# Reading a nanobody interface on KDO 8-P phosphatase

The starting design is a 113-residue nanobody modelled against helices, loops and a strand of 3-deoxy-D-manno-octulosonate 8-phosphate phosphatase from [Clostridium] aminophilum. Every structure and binding effect here is computed, not measured.

Target: MMEKIELIVFDIDGVLTDGCITVDADGNELKRINLKDVDAIFELHRRGVRLAAITGEDTRIVDWFEQRFPWEYFYRGNKEKLETLKRIEKDSGVSAKNIAYIGDGKYDVEPLRYAGKGFCPANAIDSARSAADVVLQKNGGEGCIWELIDYLDKKRPCVKALSKTPRWFGVGSAFAGFLVYKVIKVLVRRYQMKRFWKRLY

Starting design: QVQLQESGGGLVQAGGSLRLSCAASGNIFRFWLMGWYRQAPGKEREFVAAIFRDGIIRYADSVKGRFTISRDNAKNTVYLQMNSLKPEDTAVYYCASGPLRYWGQGTQVTVSS

A model of the two together, with the target as the first chain:
């Protein structure tokens, strides 16, 4: 049984951005945000999902991020992300089991494990990917936040990396077919593991 | 910078009503959230209600159906209409803006039984 996500906590760089800085000849640093991710954040807000952010950066560009979106909590210059996530849990009254965290880097590993549901973009570092419950299909800054909407709508279970569930398990599938579906899911997971270490493919 | 001033608190009998006001100076639309929080003696501050720049409103479960948050953009003011007041609503009520960046000084609400 899946717990309801009531609050989502975001890392900024490498999640809402591609994790890059563009530097011009005068030394100005620029970041790029994907408008599909902007739309996704506002859709989460319209659905009543509460929003928070924790970033290790504390520069003038962070002012823009803080002011752009309907955050209830926003922590900047903060690399003690687990302690901060626990503070958000306490202050919001939302239990960790109902909190999602999305992050991509080394400071996100602990919060990813602590949150009721941890998400990371496809290009997160290996330790963040291992800590997350869900590895998203898109990279940070490339529209991956909309996948959180898809997750809430249950459109794309995160176990589909190699194959989809068979069509005859679609909406209204009889429970008599449920056992076959579970066996196929197990074999798909084993196939994904074998592809990682296979001799020939 | 935003400065916030609450008013409208006072003493009221249980079942009564009060309307709190939060007058803002500066650009209140710099941040998306304007909200009300309260703190009873010996307790932690708790969320009461919020209104966002796009008109979305949230309430704590304990006040739903009794309290109404609203705003008047022309007056730079956010309101909290409190009906069917209970002794448990006794607290100092604070107005807040942004992700809890700016706070007023608070206004006392006391509900006698």
């Amino acid at each position: 049984m899946m717990e309801k996500i009531e609050l989502i906590v975001f890392d900024i760089d490498g999640v809402l951005t591609d994790g890059c800085i563009t530097v011009d000849a005068d030394g100005n640093e620029l970041k790029r945000i994907n408008l599909k991710d902007v739309d996704a954040i506002f859709e989460l807000h319209r659905r009543g999902v509460r929003l928070a952010a924790i970033t290790g950066e504390d520069t003038r560009i962070v002012d823009w991020f803080e002011q752009r979106f309907p955050w209830e909590y926003f922590y900047r210059g903060n690399k003690e992300k687990l302690e901060t996530l626990k503070r958000i849990e306490k202050d919001s009254g939302v239990s960790a089991k109902n909190i999602a965290y999305i992050g991509d880097g080394k400071y996100d590993v602990e919060p990813l494990r602590y949150a009721g549901k941890g998400f990371c973009p496809a290009n997160a570092i290996d330790s963040a990917r291992s800590a997350a419950d869900v590895v998203l299909q898109k990279n940070g800054g490339e529209g991956c936040i909309w996948e959180l909407i898809d997750y809430l709508d249950k459109k794309r279970p995160c176990v589909k990396a190699l194959s989809k569930t068979p069509r005859w398990f679609g909406v209204g599938s009889a429970f008599a077919g449920f056992l076959v579906y579970k066996v196929i899911k197990v074999l798909v997971r084993r196939y994904q593991m074998k592809r990682f270490w296979k001799r020939l493919y | 910078q935003v400065q916030l001033q609450e008013s409208g608190g006072g003493l009221v009998q249980a079942g009564g009503s009060l309307r709190l006001s939060c007058a803002a100076s500066g650009n209140i639309f710099r941040f998306w959230l304007m909200g009300w929080y309260r703190q009873a003696p010996g307790k932690e501050r708790e969320f009461v209600a919020a209104i966002f720049r796009d008109g979305i409103i949230r309430y704590a479960d304990s006040v739903k159906g009794r309290f109404t948050i609203s705003r008047d953009n022309a007056k730079n003011t956010v309101y909290l209409q409190m009906n069917s007041l209970k002794p448990e609503d006794t607290a100092v009520y604070y107005c807040a803006s942004g992700p809890l960046r700016y706070w007023g000084q608070g206004t006392q609400v006391t509900v006698s039984s």

Numbering is sequential along each chain, rather than by an antibody scheme. In the binder's CDR1, W32 rests against target F42, F69 and P70. CDR2 gathers around target H45, CDR3 meets target E66 and W71, Y73 and F74, and framework E44 forms a salt bridge with target K90. Each design edits the incumbent, the best binder so far.

## CDR1 and CDR2 against the helices

Problem: What happens with R30T/F52H?

Solution: The predicted loss is large, and no reliable pose emerges. Binder R30 had touched target Q67, while F52 lay against target H45 and P70. A smaller, more polar ring may suit that surface poorly, but either edit could be responsible.

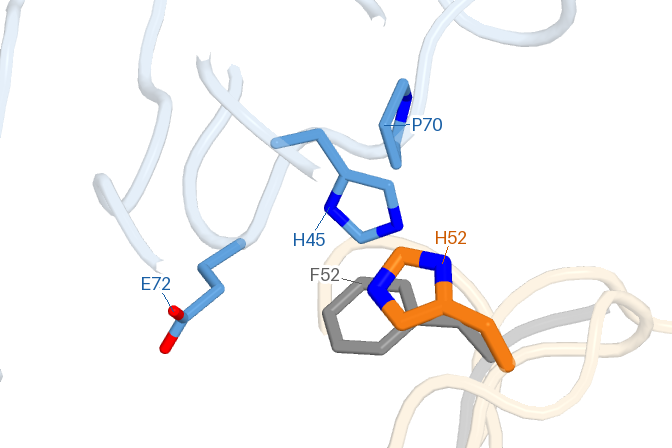
F52H on the earlier pose near target H45, P70 and E72, with the old side chain gray, the new one orange and target residues blue. Each close-up shows one of several predicted models, with close polar atoms joined by dashes; some don't hold up in repeat predictions, and the text doesn't count them.

Problem: How does W32R/R58Y fare?

Solution: It falls far behind in the prediction, with no dependable placement. Besides its nonpolar packing, binder W32 had hydrogen-bonded to the backbone of target Q67 and R68; binder R58 had bonded to target H45. Putting a charge against target F42 and F69 is plausibly costly, though the edits are not separated.

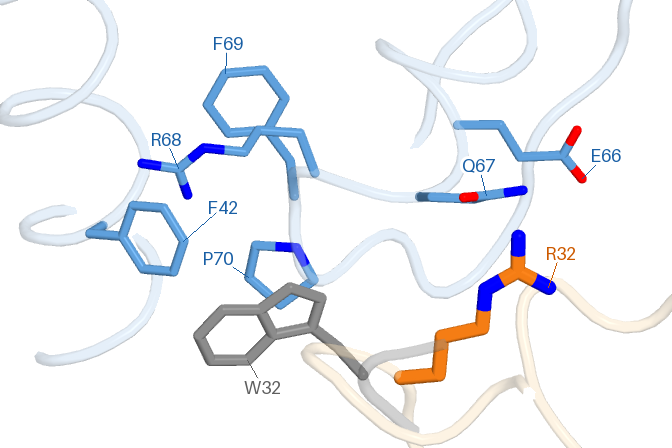
W32R near target F42, Q67, R68, F69 and P70.

Problem: What follows from F31G/D54E?

Solution: The modelled interface deteriorates. Binder E54 preserves the hydrogen bond to target H45, but G31 loses the packing on target E66. Binder R30 also leaves target Q67, while W32 gains contact with target R68. The missing ring seems the likelier cause.

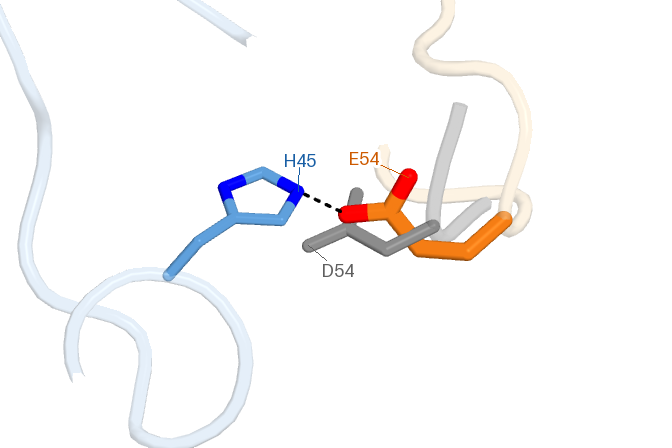
D54E beside target H45, with the old binder laid onto the new pose.

## CDR3 and the other loops around the strand

Problem: Where does R58H/P99I lead?

Solution: It comes out ahead in the prediction and becomes the incumbent. Binder H58 gives up the bond to target H45 and lies against target G48 and R50. Binder I99 keeps proline's contacts with target E66, W71 and F74, but not Y73. In the framework, Y37 now bonds to target Y73 and F47 meets target R50, possibly outweighing the contacts that binder R30 and F31 lose.

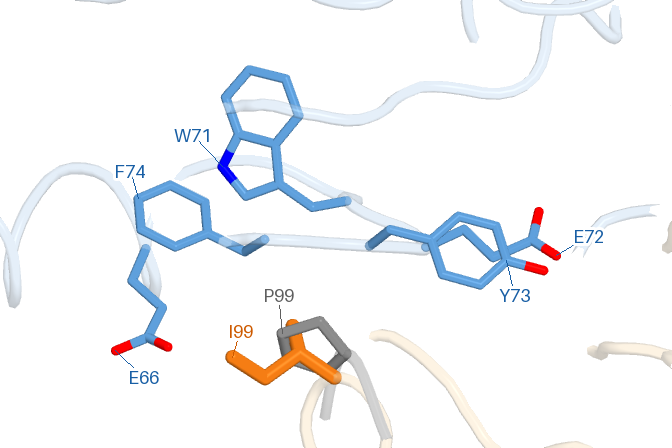
P99I near target E66, W71, Y73 and F74.

Problem: What about L33N/R101K?

Solution: A large predicted loss follows, leaving the pose uncertain. Binder L33 had leaned on target E72, and R101 had formed a salt bridge with target E66. Lysine retains the charge, so the polar asparagine is the stronger suspect.

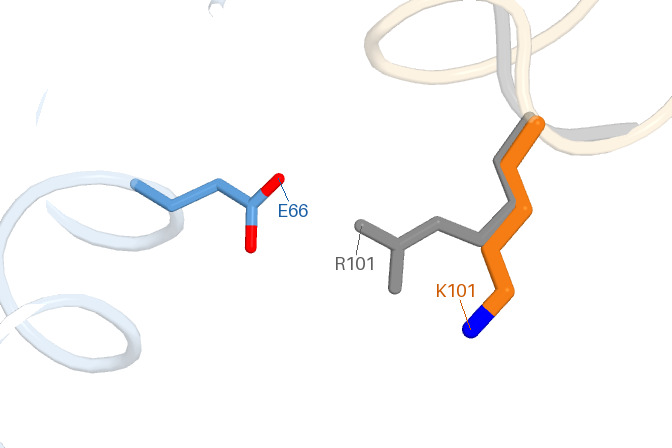
R101K beside target E66, laid onto the earlier pose.

Problem: How does F29S/H58R compare?

Solution: This design comes out behind in the prediction. Binder position 29 makes no lasting target contact either way. Binder R58 bonds to target H45 again, but both it and F47 lose contact with target R50, and binder Y37 switches from target Y73 to E72. Histidine may permit better framework seating, although F29S could also alter its loop.

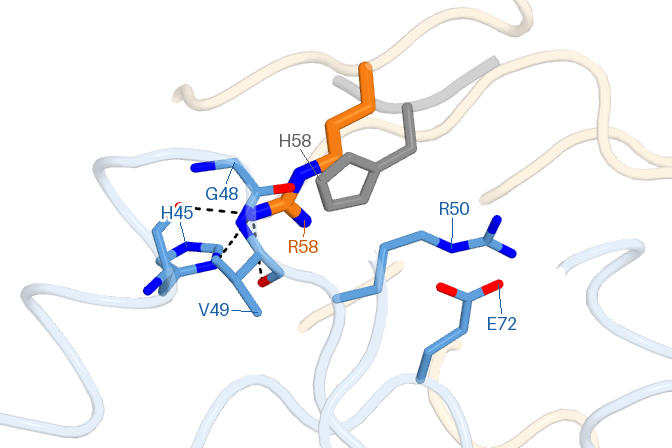
H58R near target H45, G48 and R50.

## Side chains facing H45 and the P70 loop

Problem: What does L33V/F52E do?

Solution: The modelled interface deteriorates sharply, and no trustworthy pose remains. Valine shortens the side chain facing target E72. Glutamate replaces the ring on target H45 and P70 with a negative charge near that same acidic E72, probably the more disruptive change.

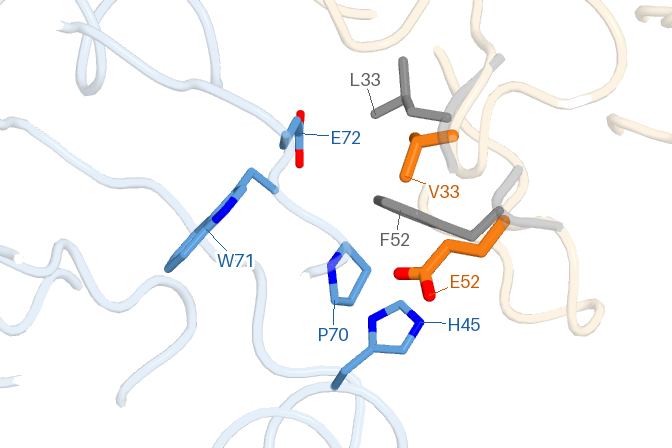
L33V/F52E on the earlier pose near target H45, P70 and E72.

Problem: And W32F/I99N?

Solution: The prediction puts it far behind, without a settled pose. Phenylalanine is smaller than binder W32 and lacks its ring NH, while asparagine puts a polar group where binder I99 met target W71 and F74. Either could weaken the predicted packing.

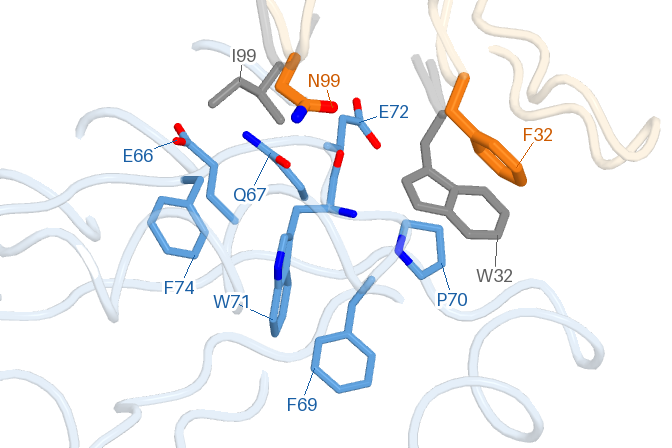
W32F/I99N on the earlier pose near target F69, P70, W71 and F74.

Problem: What results from F52I/I56G?

Solution: The predicted loss is large, with no clear binding position. Binder F52 and I56 both rested on target H45. Removing the ring from one and the whole side chain from the other probably leaves that histidine poorly covered.

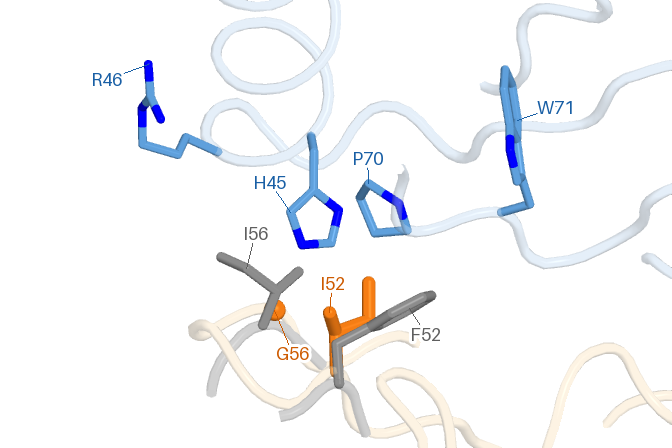
F52I/I56G on the earlier pose near target H45 and P70.

## Around R50, E66 and Y73

Problem: How does H58E/L100I fare?

Solution: It lands far behind in the prediction and cannot be placed reliably. Binder H58 had touched target G48 and R50, and L100 target Y73. Glutamate might seem a good partner for R50 and isoleucine a mild change, so these contacts do not explain the result.

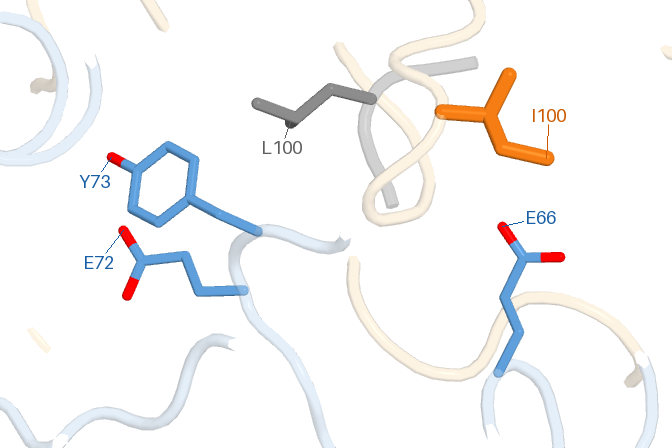
L100I on the earlier pose near target E72 and Y73.

Problem: What happens when L33V/R101K are combined?

Solution: A predicted gain makes this the incumbent. Binder K101 keeps the salt bridge to target E66, V33 only grazes target W71 and E72, and I99 reaches target Y73. This design differs from L33N/R101K only at position 33, so the prediction clearly prefers valine to asparagine there. It also casts more suspicion on F52E in L33V/F52E.

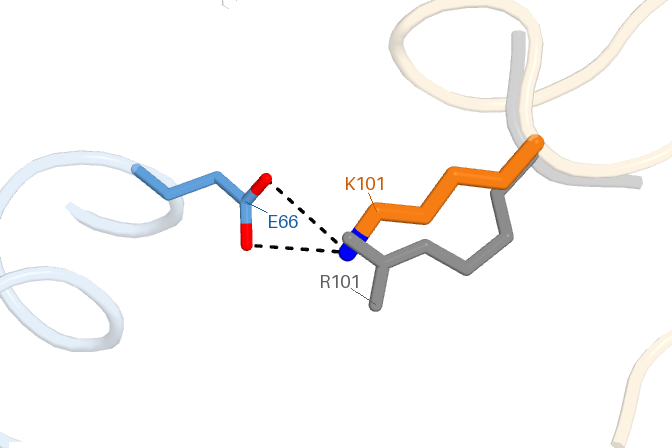
R101K beside target E66.

Problem: What comes of R30S/D54T?

Solution: The modelled interface deteriorates greatly, and the binder adopts another pose. Binder position 30 has no stable contact before or after. Binder T54 bonds to and rests on target D39, whereas D54 bonded to target H45. Since glutamate also kept the H45 bond, a carboxylate may help hold the original placement.

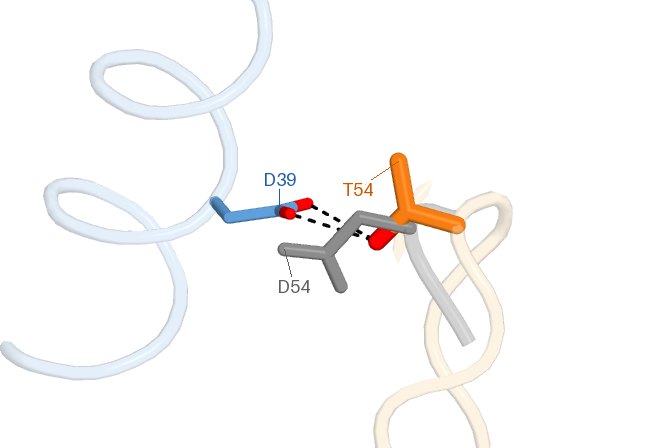
D54T beside target D39, with the old binder laid onto the new pose.

## CDR3 and its neighbours beside the strand

Problem: What is the effect of I99G/L100N?

Solution: The modelled interface improves, and both edits enter the incumbent. Binder G99 surrenders isoleucine's packing and merely brushes target E72 and Y73. Binder N100 stays against target Y73 and adds hydrogen bonds to target Y75 and D91. Binder V33 and F52 settle against target E72, although R30 approaches the similarly charged target R76. Glycine's flexibility may help the amide reach its partners, but neither edit is tested alone.

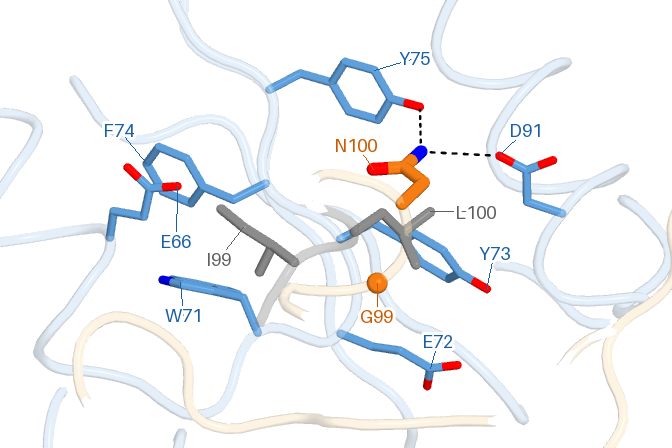
I99G/L100N near target E72, Y73, Y75 and D91.

Problem: Where does R53W/G99S stand?

Solution: It shows a large predicted loss and no convincing pose. Binder R53 had scarcely met target Q67, and G99 only skimmed target E72 and Y73. Contacts explain little here; tryptophan's bulk or a changed CDR3 backbone could be responsible.

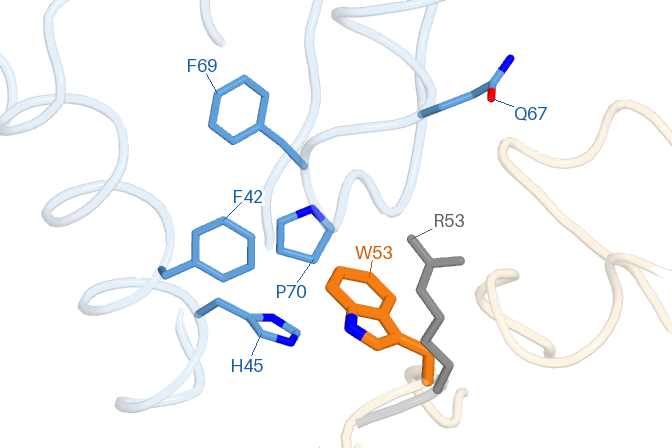
R53W on the earlier pose near target F42, H45 and Q67.

Problem: How does F31L/K101T compare?

Solution: It comes out far behind in the prediction, and the pose shifts. Binder L31 meets target Q67 instead of E66, and W32's backbone partner moves from target Q67 to R68. Binder T101 hydrogen-bonds to target E66 and keeps the bond to the target F74 backbone, but cannot form a salt bridge. Losing both the ring and the charge beside E66 may explain the decline.

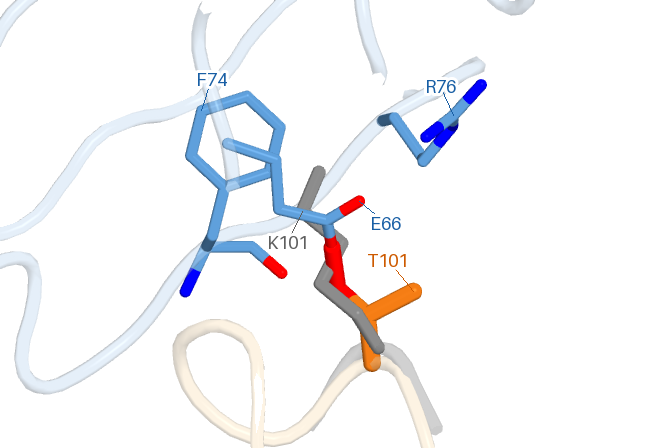
K101T near target E66, F74 and R76, with the old binder laid onto the new pose.

## What this target wants from a binder

The best design carries L33V/R58H/P99G/L100N/R101K relative to the start. It comes out far ahead in the prediction, with a confidently modelled interface.

Final design: QVQLQESGGGLVQAGGSLRLSCAASGNIFRFWVMGWYRQAPGKEREFVAAIFRDGIIHYADSVKGRFTISRDNAKNTVYLQMNSLKPEDTAVYYCASGGNKYWGQGTQVTVSS

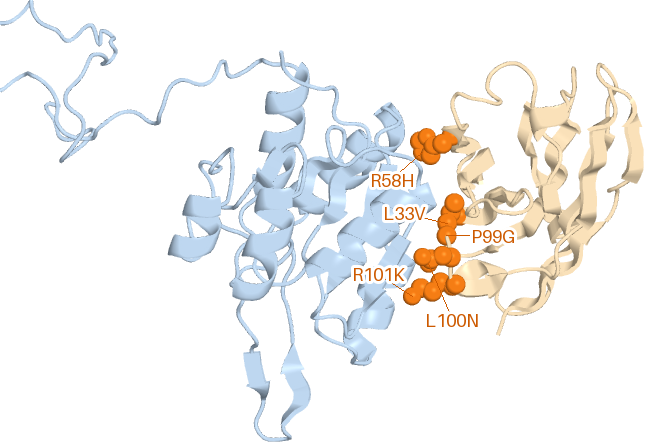
The whole final complex, with the target pale blue, the binder pale orange and side chains that differ from the start as orange spheres.

The predictions favor aromatic cover from the binder: W32 on target F42, F69 and P70, F52 on target H45 and P70, and F31 beside target E66. Around target H45, they also favor the binder's acidic D54 and nonpolar I56. Target E66 suits a positive side chain at binder position 101, and target E72 a small nonpolar one at 33.

Binder H58 accompanies framework contacts from Y37 and F47 to target Y73 and R50, while binder E44 pairs with target K90. In CDR3, the predictions favor flexible G99 together with N100, whose amide reaches target Y75 and D91.

They argue against asparagine at binder position 33, replacing the aromatic residues, and removing the charges at 54 and 101. Because edits came in pairs, most of these preferences remain inferences.